Residue replacements in a nanobody modelled against a DUF1508 protein

A tryptophan on a helix was the most distinctive residue of this site on the target, a DUF1508 domain-containing protein from Cyanobacteriota. All structures and effects described here were computed from predicted interfaces, and none was measured.

The target, possibly one domain of the full protein: MFIIEGLTDNGWSFEARHDSRDNAFWHARAKSDATGRTFRLISQDQQMVCLLTSKGSDCWGMESDLVA

The starting nanobody: EVQLVESGGGVVQPGGSLRLSCAASGFTFSNYPMYWYRQAAGIERELIASIFTDGSTMYVDSVKGRFTISRDNSENTMYLQMNSLRAEDTGLYYCAKPEEPFPRGRYRGGPGPRVWGQGTLVTVSS

Predicted starting complex, target first:
Amino acid sequence: MFIIEGLTDNGWSFEARHDSRDNAFWHARAKSDATGRTFRLISQDQQMVCLLTSKGSDCWGMESDLVA
Amino acid sequence: EVQLVESGGGVVQPGGSLRLSCAASGFTFSNYPMYWYRQAAGIERELIASIFTDGSTMYVDSVKGRFTISRDNSENTMYLQMNSLRAEDTGLYYCAKPEEPFPRGRYRGGPGPRVWGQGTLVTVSS
């Protein structure tokens, strides 16, 4: 389970929830590419976090989740 | 070898329609999101439509309601149906994909996809 949040003037706001890690990442990447907005992607266990901006993507997490 | 080959471009009058195709080879097509970009003279390539592995789609505002992206995984082909074409739709249209289905390890990368086709020219003129 993965959560996409968009950055607003009031902080992070819920955008979407996805079961698939890959689809969640690419949806967030495409949203940022199309709008210029900043998004973050967080796994439910908080072991993976991605920051997605107009300049690129930066993902961090537990080694097993990102190495798999 | 990974290849993306666009086709279906041409000259059309305003209000007309065209259907673009992107034939893919050299990778497992169904595992990747696919994208259409366009490039007008003097402008950088712009994302216009996306289609994801679950079949969901995303469009930029300038093409919503006029363009439809689709894919046929059995034929390794993505399509862009373009209706109600306008002069400002003129440009080179590229299909694209990311290099990998999902980043591995600690990842830092740029925006947008990194693998491109050669482009197909669409000209909308009266």

Numbering runs sequentially along each chain, without an antibody scheme. The tryptophan, target Trp26, lay against binder Pro33, Phe52 and Pro98. CDR2 followed the same helix, while CDR3 reached across target Phe25 to the strand from Gly56 to Trp60. Each mutant was compared with the parent, meaning the best design at that point.

Ser50Asn, in CDR2, was predicted to be strongly deleterious. The serine had only grazed target Ala30, and with asparagine the nanobody could not be placed reliably. There may have been too little room beside the helix for a larger polar group, though so light a contact explains little.

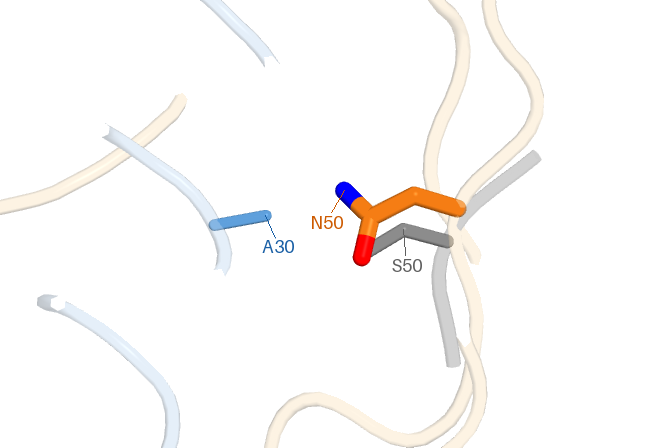
Ser50Asn near target Ala30, with the old side chain in gray, the new one in orange and the target in blue. Only one of the repeated predictions is pictured each time, with dashes for its possible hydrogen bonds; the discussion ignores those that don't recur across predictions.

For Arg106Ile, in CDR3, the predicted effect was negative. The arginine had rested against target Trp60, whereas the mutant had no dependable binding arrangement. Arginine can lay its long chain and flat charged tip along an aromatic ring, which a short, branched isoleucine probably could not imitate.

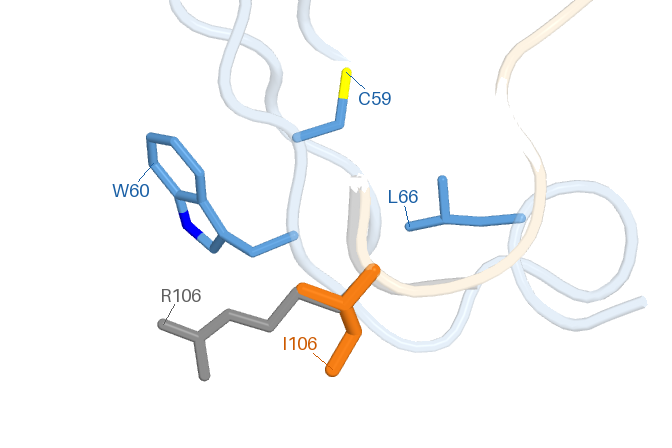
Arg106Ile with target Cys59, Trp60 and Leu66.

The CDR1 replacement Pro33Asn had a large negative predicted effect. Proline had contacted target Trp26, and without it the complex became uncertain. A proline ring sits well against an aromatic face and stiffens its own loop, so a flexible, polar asparagine may have given up both advantages.

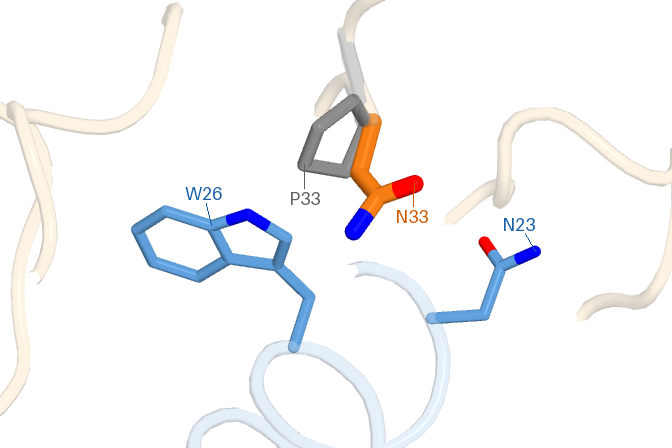
Pro33Asn laid onto the parent's pose, with target Asn23 and Trp26.

Asp54Ser, in CDR2, was predicted to be highly deleterious. The aspartate had made only glancing contact with target Asn23 and His27, yet the mutant gave no trustworthy pose. Those contacts did not account for a loss of this size.

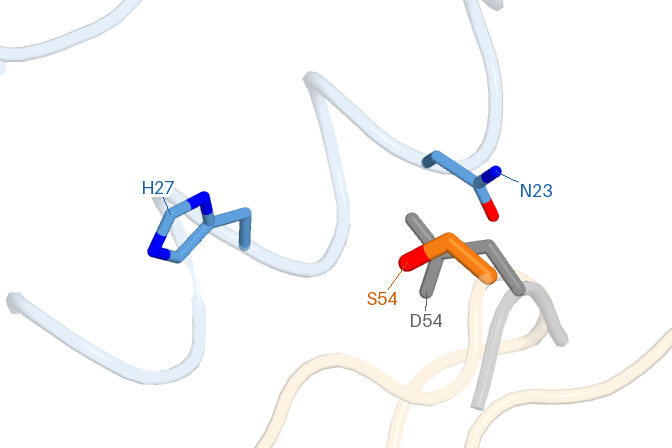
Asp54Ser beside target Asn23 and His27.

With Arg108Tyr, in CDR3, the predicted effect was negative. Arginine had formed a salt bridge to Asp58 on the target strand, and the tyrosine version could not be positioned with confidence. Losing the positive partner for that carboxylate was a likely cause.

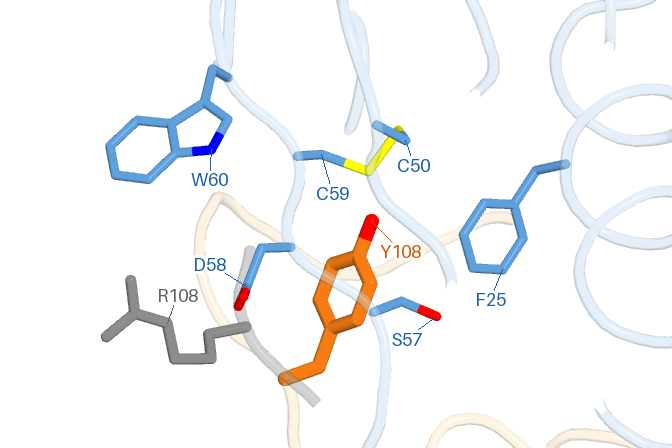
Arg108Tyr with target Phe25, Ser57, Asp58, Cys59 and Trp60.

Phe102Val, also in CDR3, was predicted to be beneficial. Phenylalanine had spread over target Arg21, Asp22, Phe25 and Met48, of which valine kept only Asp22. Elsewhere, however, binder Tyr107 gained contact with target Phe25, framework Leu47 met target Ala34, and binder Asp54 formed a hydrogen bond to target Asn23. The smaller side chain may have let the rest of the nanobody settle more closely, so a residue that touches many neighbours need not be the best occupant of its position. This mutant became the parent.

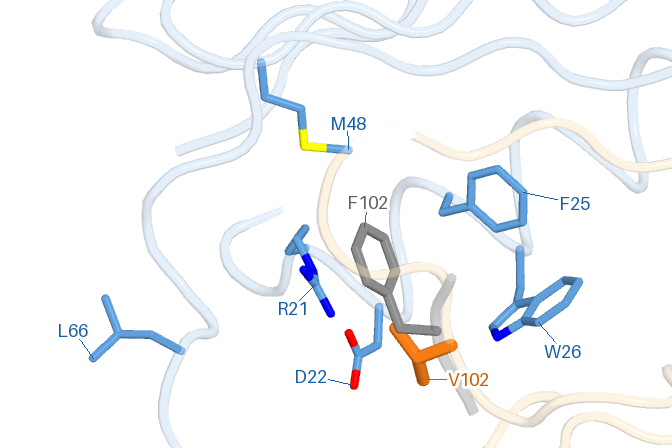
Phe102Val among target Arg21, Asp22, Phe25, Trp26 and Met48.

At the same position, Val102Asn had a strongly negative predicted effect. Asparagine still touched target Asp22, but binder Tyr107 lost both its packing and its backbone hydrogen bond with target Cys59, and binder Pro111 came away from target Gly56. Since asparagine is close to valine in size, smallness alone was apparently insufficient. Valine's nonpolar, branched shape may have helped hold the rest of CDR3 against the strand.

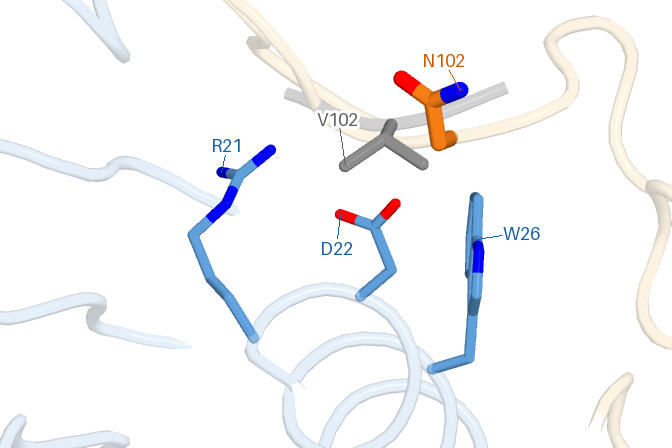
Val102Asn with target Arg21, Asp22 and Trp26.

Met58Val, in CDR2, was predicted to be very deleterious. Methionine had lain across target Ala30 and Lys31, and the valine mutant's placement was unreliable. A long, flexible side chain can cover both an alanine methyl and the hydrocarbon stem of a lysine, and valine probably lacked that reach.

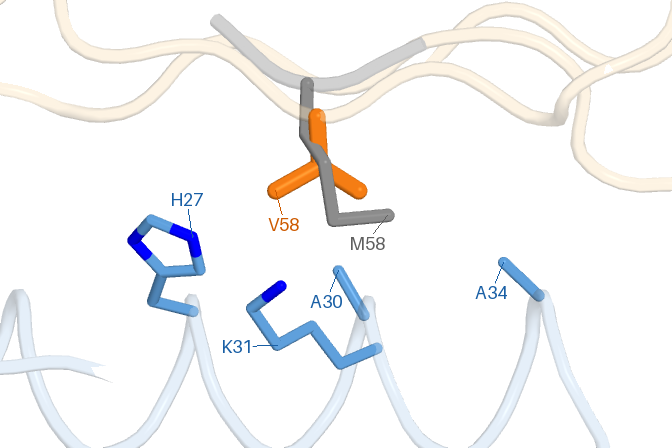
Met58Val with target His27, Ala30, Lys31 and Ala34.

A large negative effect was predicted for Pro111Trp in CDR3. Proline had fitted against target Ser54, Lys55 and Gly56, where a loop runs into the strand. Tryptophan gave up those contacts and merely brushed target Arg29 and Asp33, suggesting that its bulk could not use the surface the compact ring had occupied.

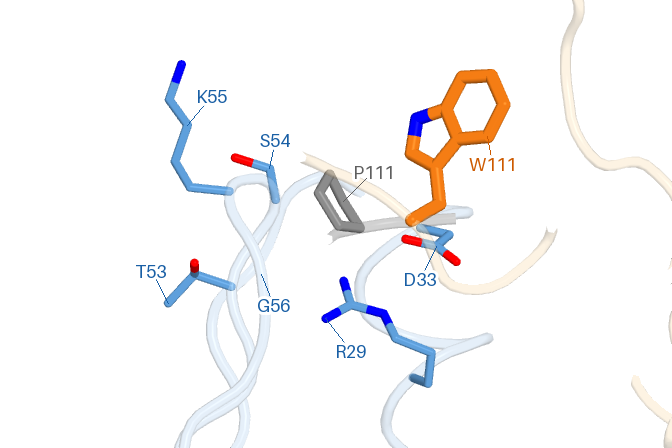
Pro111Trp with target Arg29, Asp33, Ser54, Lys55 and Gly56.

The CDR2 charge reversal Asp54Arg was predicted to be strongly deleterious. In this parent the aspartate had a hydrogen bond to target Asn23, while arginine left the docking unresolved. An arginine side chain is much longer and cannot accept a hydrogen bond as a carboxylate does, and either difference could have mattered.

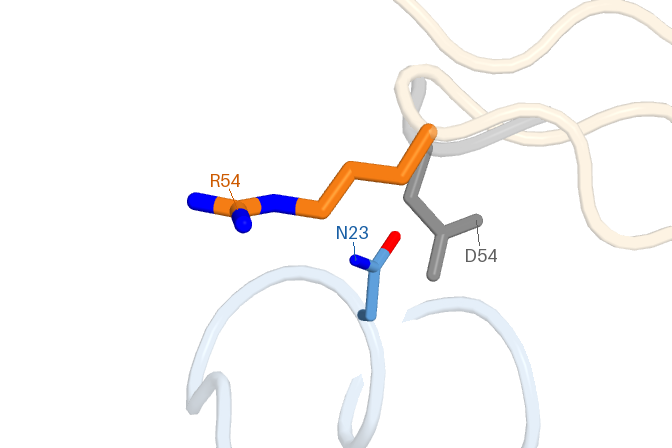
Asp54Arg laid onto the parent's pose, with target Asn23.

For Phe52Leu, nearby in CDR2, the predicted effect was negative and large. The phenyl ring had nestled among target Trp26, His27 and Ala30, and no convincing complex emerged with leucine. Hydrophobic character was retained, so this patch of helix seemed to need the broad, flat ring against its own aromatic residues.

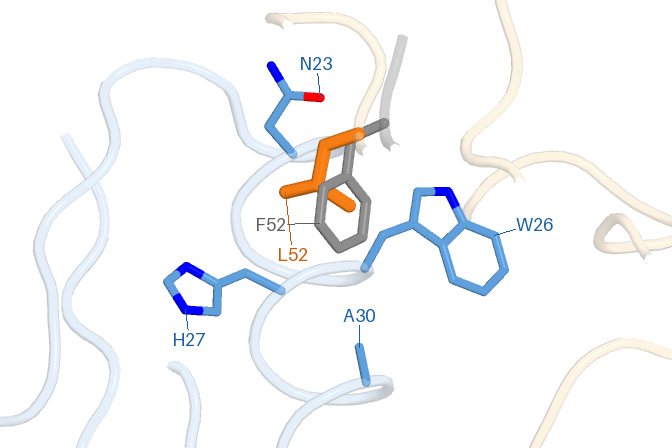
Phe52Leu with target Asn23, Trp26, His27 and Ala30.

Pro111Leu was predicted to be highly deleterious. Like tryptophan, leucine left target Ser54, Lys55 and Gly56 and only skimmed target Arg29 and Asp33. Hydrophobic residues of quite different sizes had now behaved alike, which pointed to proline's compact shape or its restraint on the CDR3 backbone as the useful property.

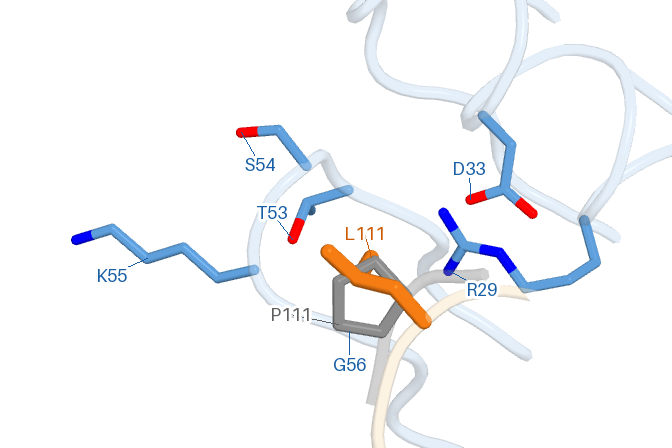
Pro111Leu with target Arg29, Asp33, Ser54, Lys55 and Gly56.

Asp54Leu had a strongly negative predicted effect. Leucine resembles aspartate in outline, but its side chain could not supply the hydrogen bond to target Asn23, and the mutant's pose was uncertain. Serine, arginine and leucine had all fared badly here, serine before that bond was even present. The carboxylate may therefore also have helped shape the CDR2 turn.

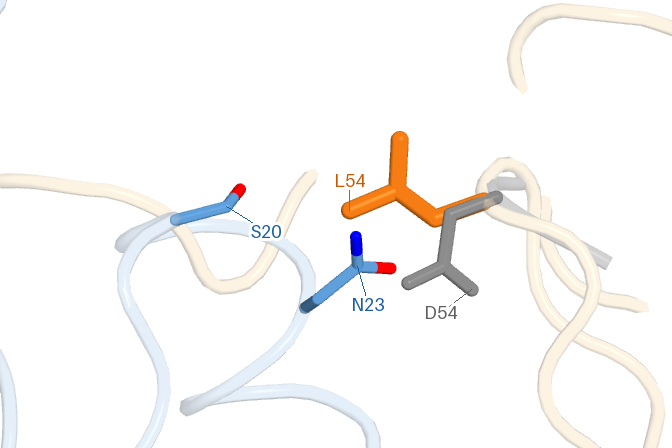
Asp54Leu laid onto the parent's pose, with target Ser20 and Asn23.

Gly105Leu, in CDR3, had a positive predicted effect. Glycine had scarcely reached target Cys59 and Met62. Leucine settled against target Arg21, Phe25, Cys59 and Leu66 and made a backbone hydrogen bond to target Ser57, probably covering a largely nonpolar patch that glycine had no side chain to fill.

The pose shifted as well. Binder Thr53 gained a backbone hydrogen bond to target Asn23, binder Pro103 met target Asp22, and binder Arg106 met target Asp58. Binder Arg104 also moved clear of the like charge on target Arg21. In exchange, binder Phe52 lost target Ala30, and binder Ser56 lost its hydrogen bond to target His27. The benefit may thus have belonged partly to the rearrangement. This mutant, carrying Val102 and Leu105, became the parent.

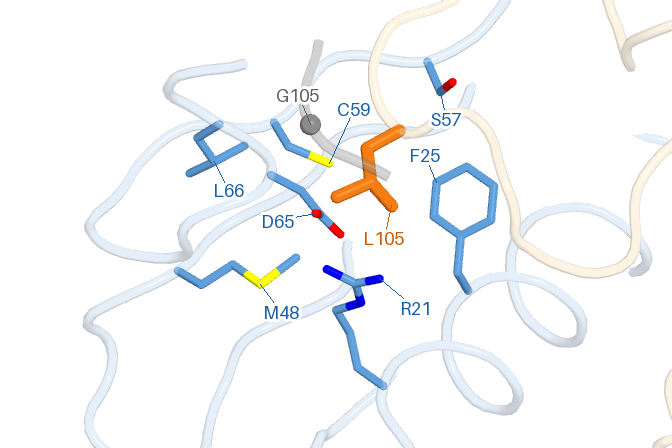
Gly105Leu with the old binder laid onto the new pose, showing target Arg21, Phe25, Ser57, Cys59 and Leu66.

Leu105Val was predicted to be very deleterious. Valine lost the leucine's contacts and only just reached target Glu63 and Asp65. The pose moved again, restoring some earlier features, including the backbone hydrogen bond between binder Tyr107 and target Cys59, while binder Pro103 left target Asp22 and Trp26. Valine is shorter and branches closer to the backbone, so, like glycine, it apparently could not anchor the loop at target Phe25.

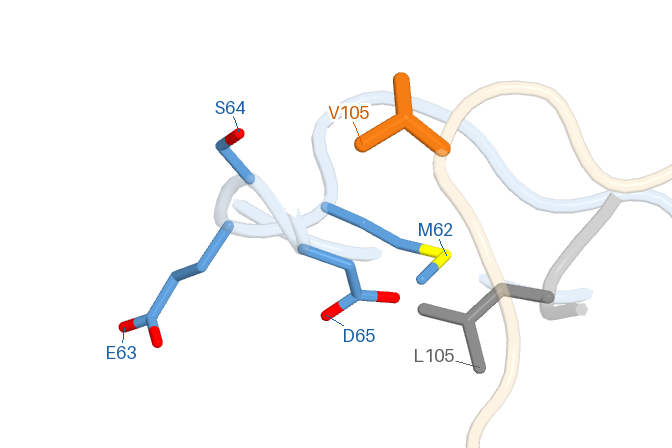
Leu105Val with the old binder laid onto the new pose, showing target Met62, Glu63, Ser64 and Asp65.

The predicted effect of Arg114Glu, late in CDR3, was strongly negative. The parent's arginine had formed a salt bridge with target Asp33, whereas glutamate found no consistent partner. Binder Leu105 also lost target Cys59, and binder Arg106 lost its packing against target Asp58 and its hydrogen bond to the target Cys59 backbone. Swapping attraction for repulsion plausibly unsettled much of the loop.

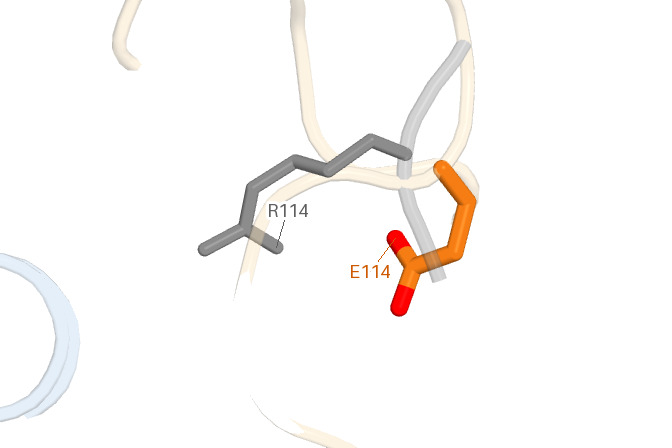
Arg114Glu with the old binder laid onto the new pose and no target residue near enough to draw.

Pro101Val, early in CDR3, was predicted to be strongly deleterious. Its backbone hydrogen bond to target Trp26 survived, but contacts changed farther away. Binder Thr53 lost its hydrogen bonds to target Asn23, and binder Met58 left target His27. Binder Leu47, Phe52 and Ser56 gained contacts with target Asp33, Ala30 and His27, respectively, which did not compensate. Proline's rigidity may have helped set how the nanobody sat on the helix.

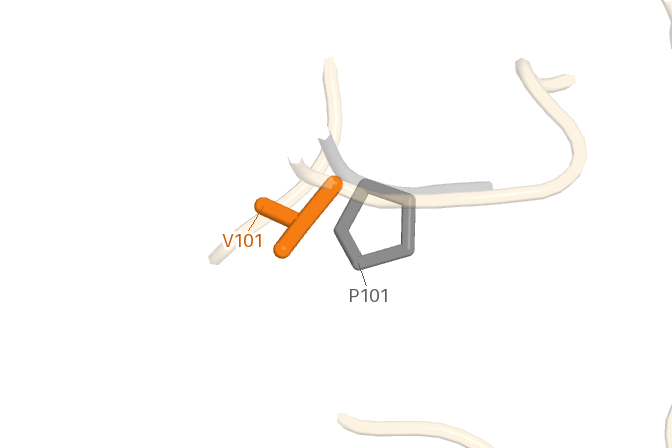
Pro101Val, with no target residue near enough to draw.

Val102Phe, which restored the original residue alongside Leu105, had a negative predicted effect. Valine had lightly touched target Arg21, Asp22 and Trp26, and phenylalanine only grazed the latter two. Binder Thr53 and Leu105 lost their backbone hydrogen bonds to target Asn23 and Ser57, and binder Met58 left target His27, although the earlier helix contacts of binder Phe52 and Ser56 returned. Once more, bulk here seemed to disturb the fit elsewhere.

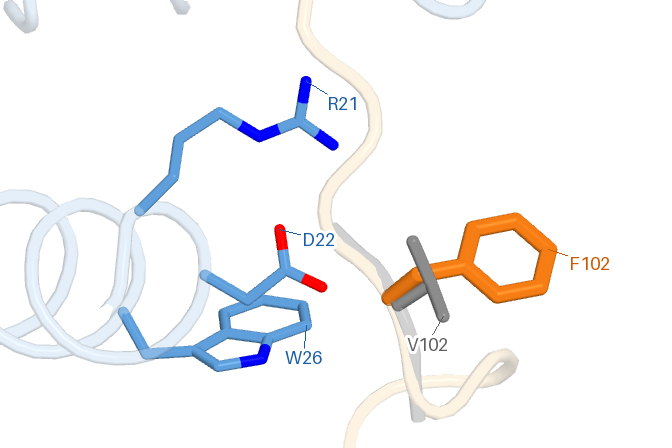
Val102Phe with target Arg21, Asp22 and Trp26.

The best design overall was Phe102Val/Gly105Leu. Its predicted effect relative to the start was strongly positive, although its interface was modelled with only moderate confidence.

Its sequence: EVQLVESGGGVVQPGGSLRLSCAASGFTFSNYPMYWYRQAAGIERELIASIFTDGSTMYVDSVKGRFTISRDNSENTMYLQMNSLRAEDTGLYYCAKPEEPVPRLRYRGGPGPRVWGQGTLVTVSS

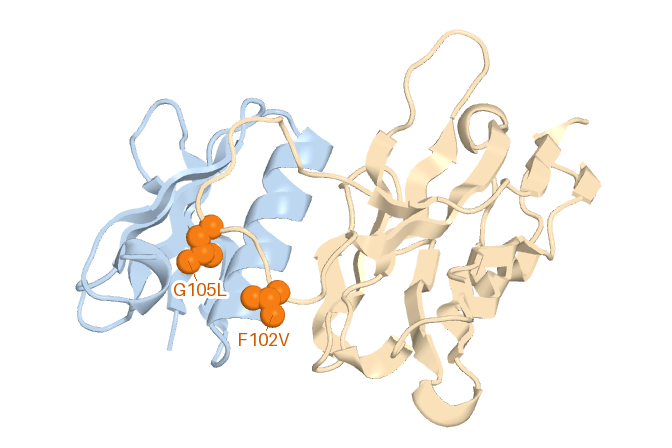
The whole final complex, with the target in pale blue, the binder in pale orange and the Phe102Val/Gly105Leu side chains as orange spheres.

Taken together, the predictions favored a binder that held both the target's helix and its strand. On the helix, that meant rings around target Trp26, supplied by binder Pro33 and Phe52 along with the untested Pro98 and Pro103. It also meant a long nonpolar side chain at binder position 58 to cover target Ala30 and Lys31. Binder Thr53 provided hydrogen bonds to target Asn23, and aspartate was preferred next to it at 54, for reasons the contacts only partly explained.

In CDR3, the predictions favored a small nonpolar valine at 102, a leucine at 105 long enough to reach target Phe25 and Leu66, and prolines at 101 and 111. The final loop met target Ser57 and Lys55 through backbone hydrogen bonds from binder Tyr107 and Gly110. Positive side chains suited the target's acids, with binder Arg114 facing Asp33 and binder Arg106 facing Asp58, a role that binder Arg108 had filled in the starting pose. The predictions went against removing those charges, replacing the tested prolines, shortening the side chains at binder positions 52, 58 or 105, or putting a bulky ring or a polar amide at 102.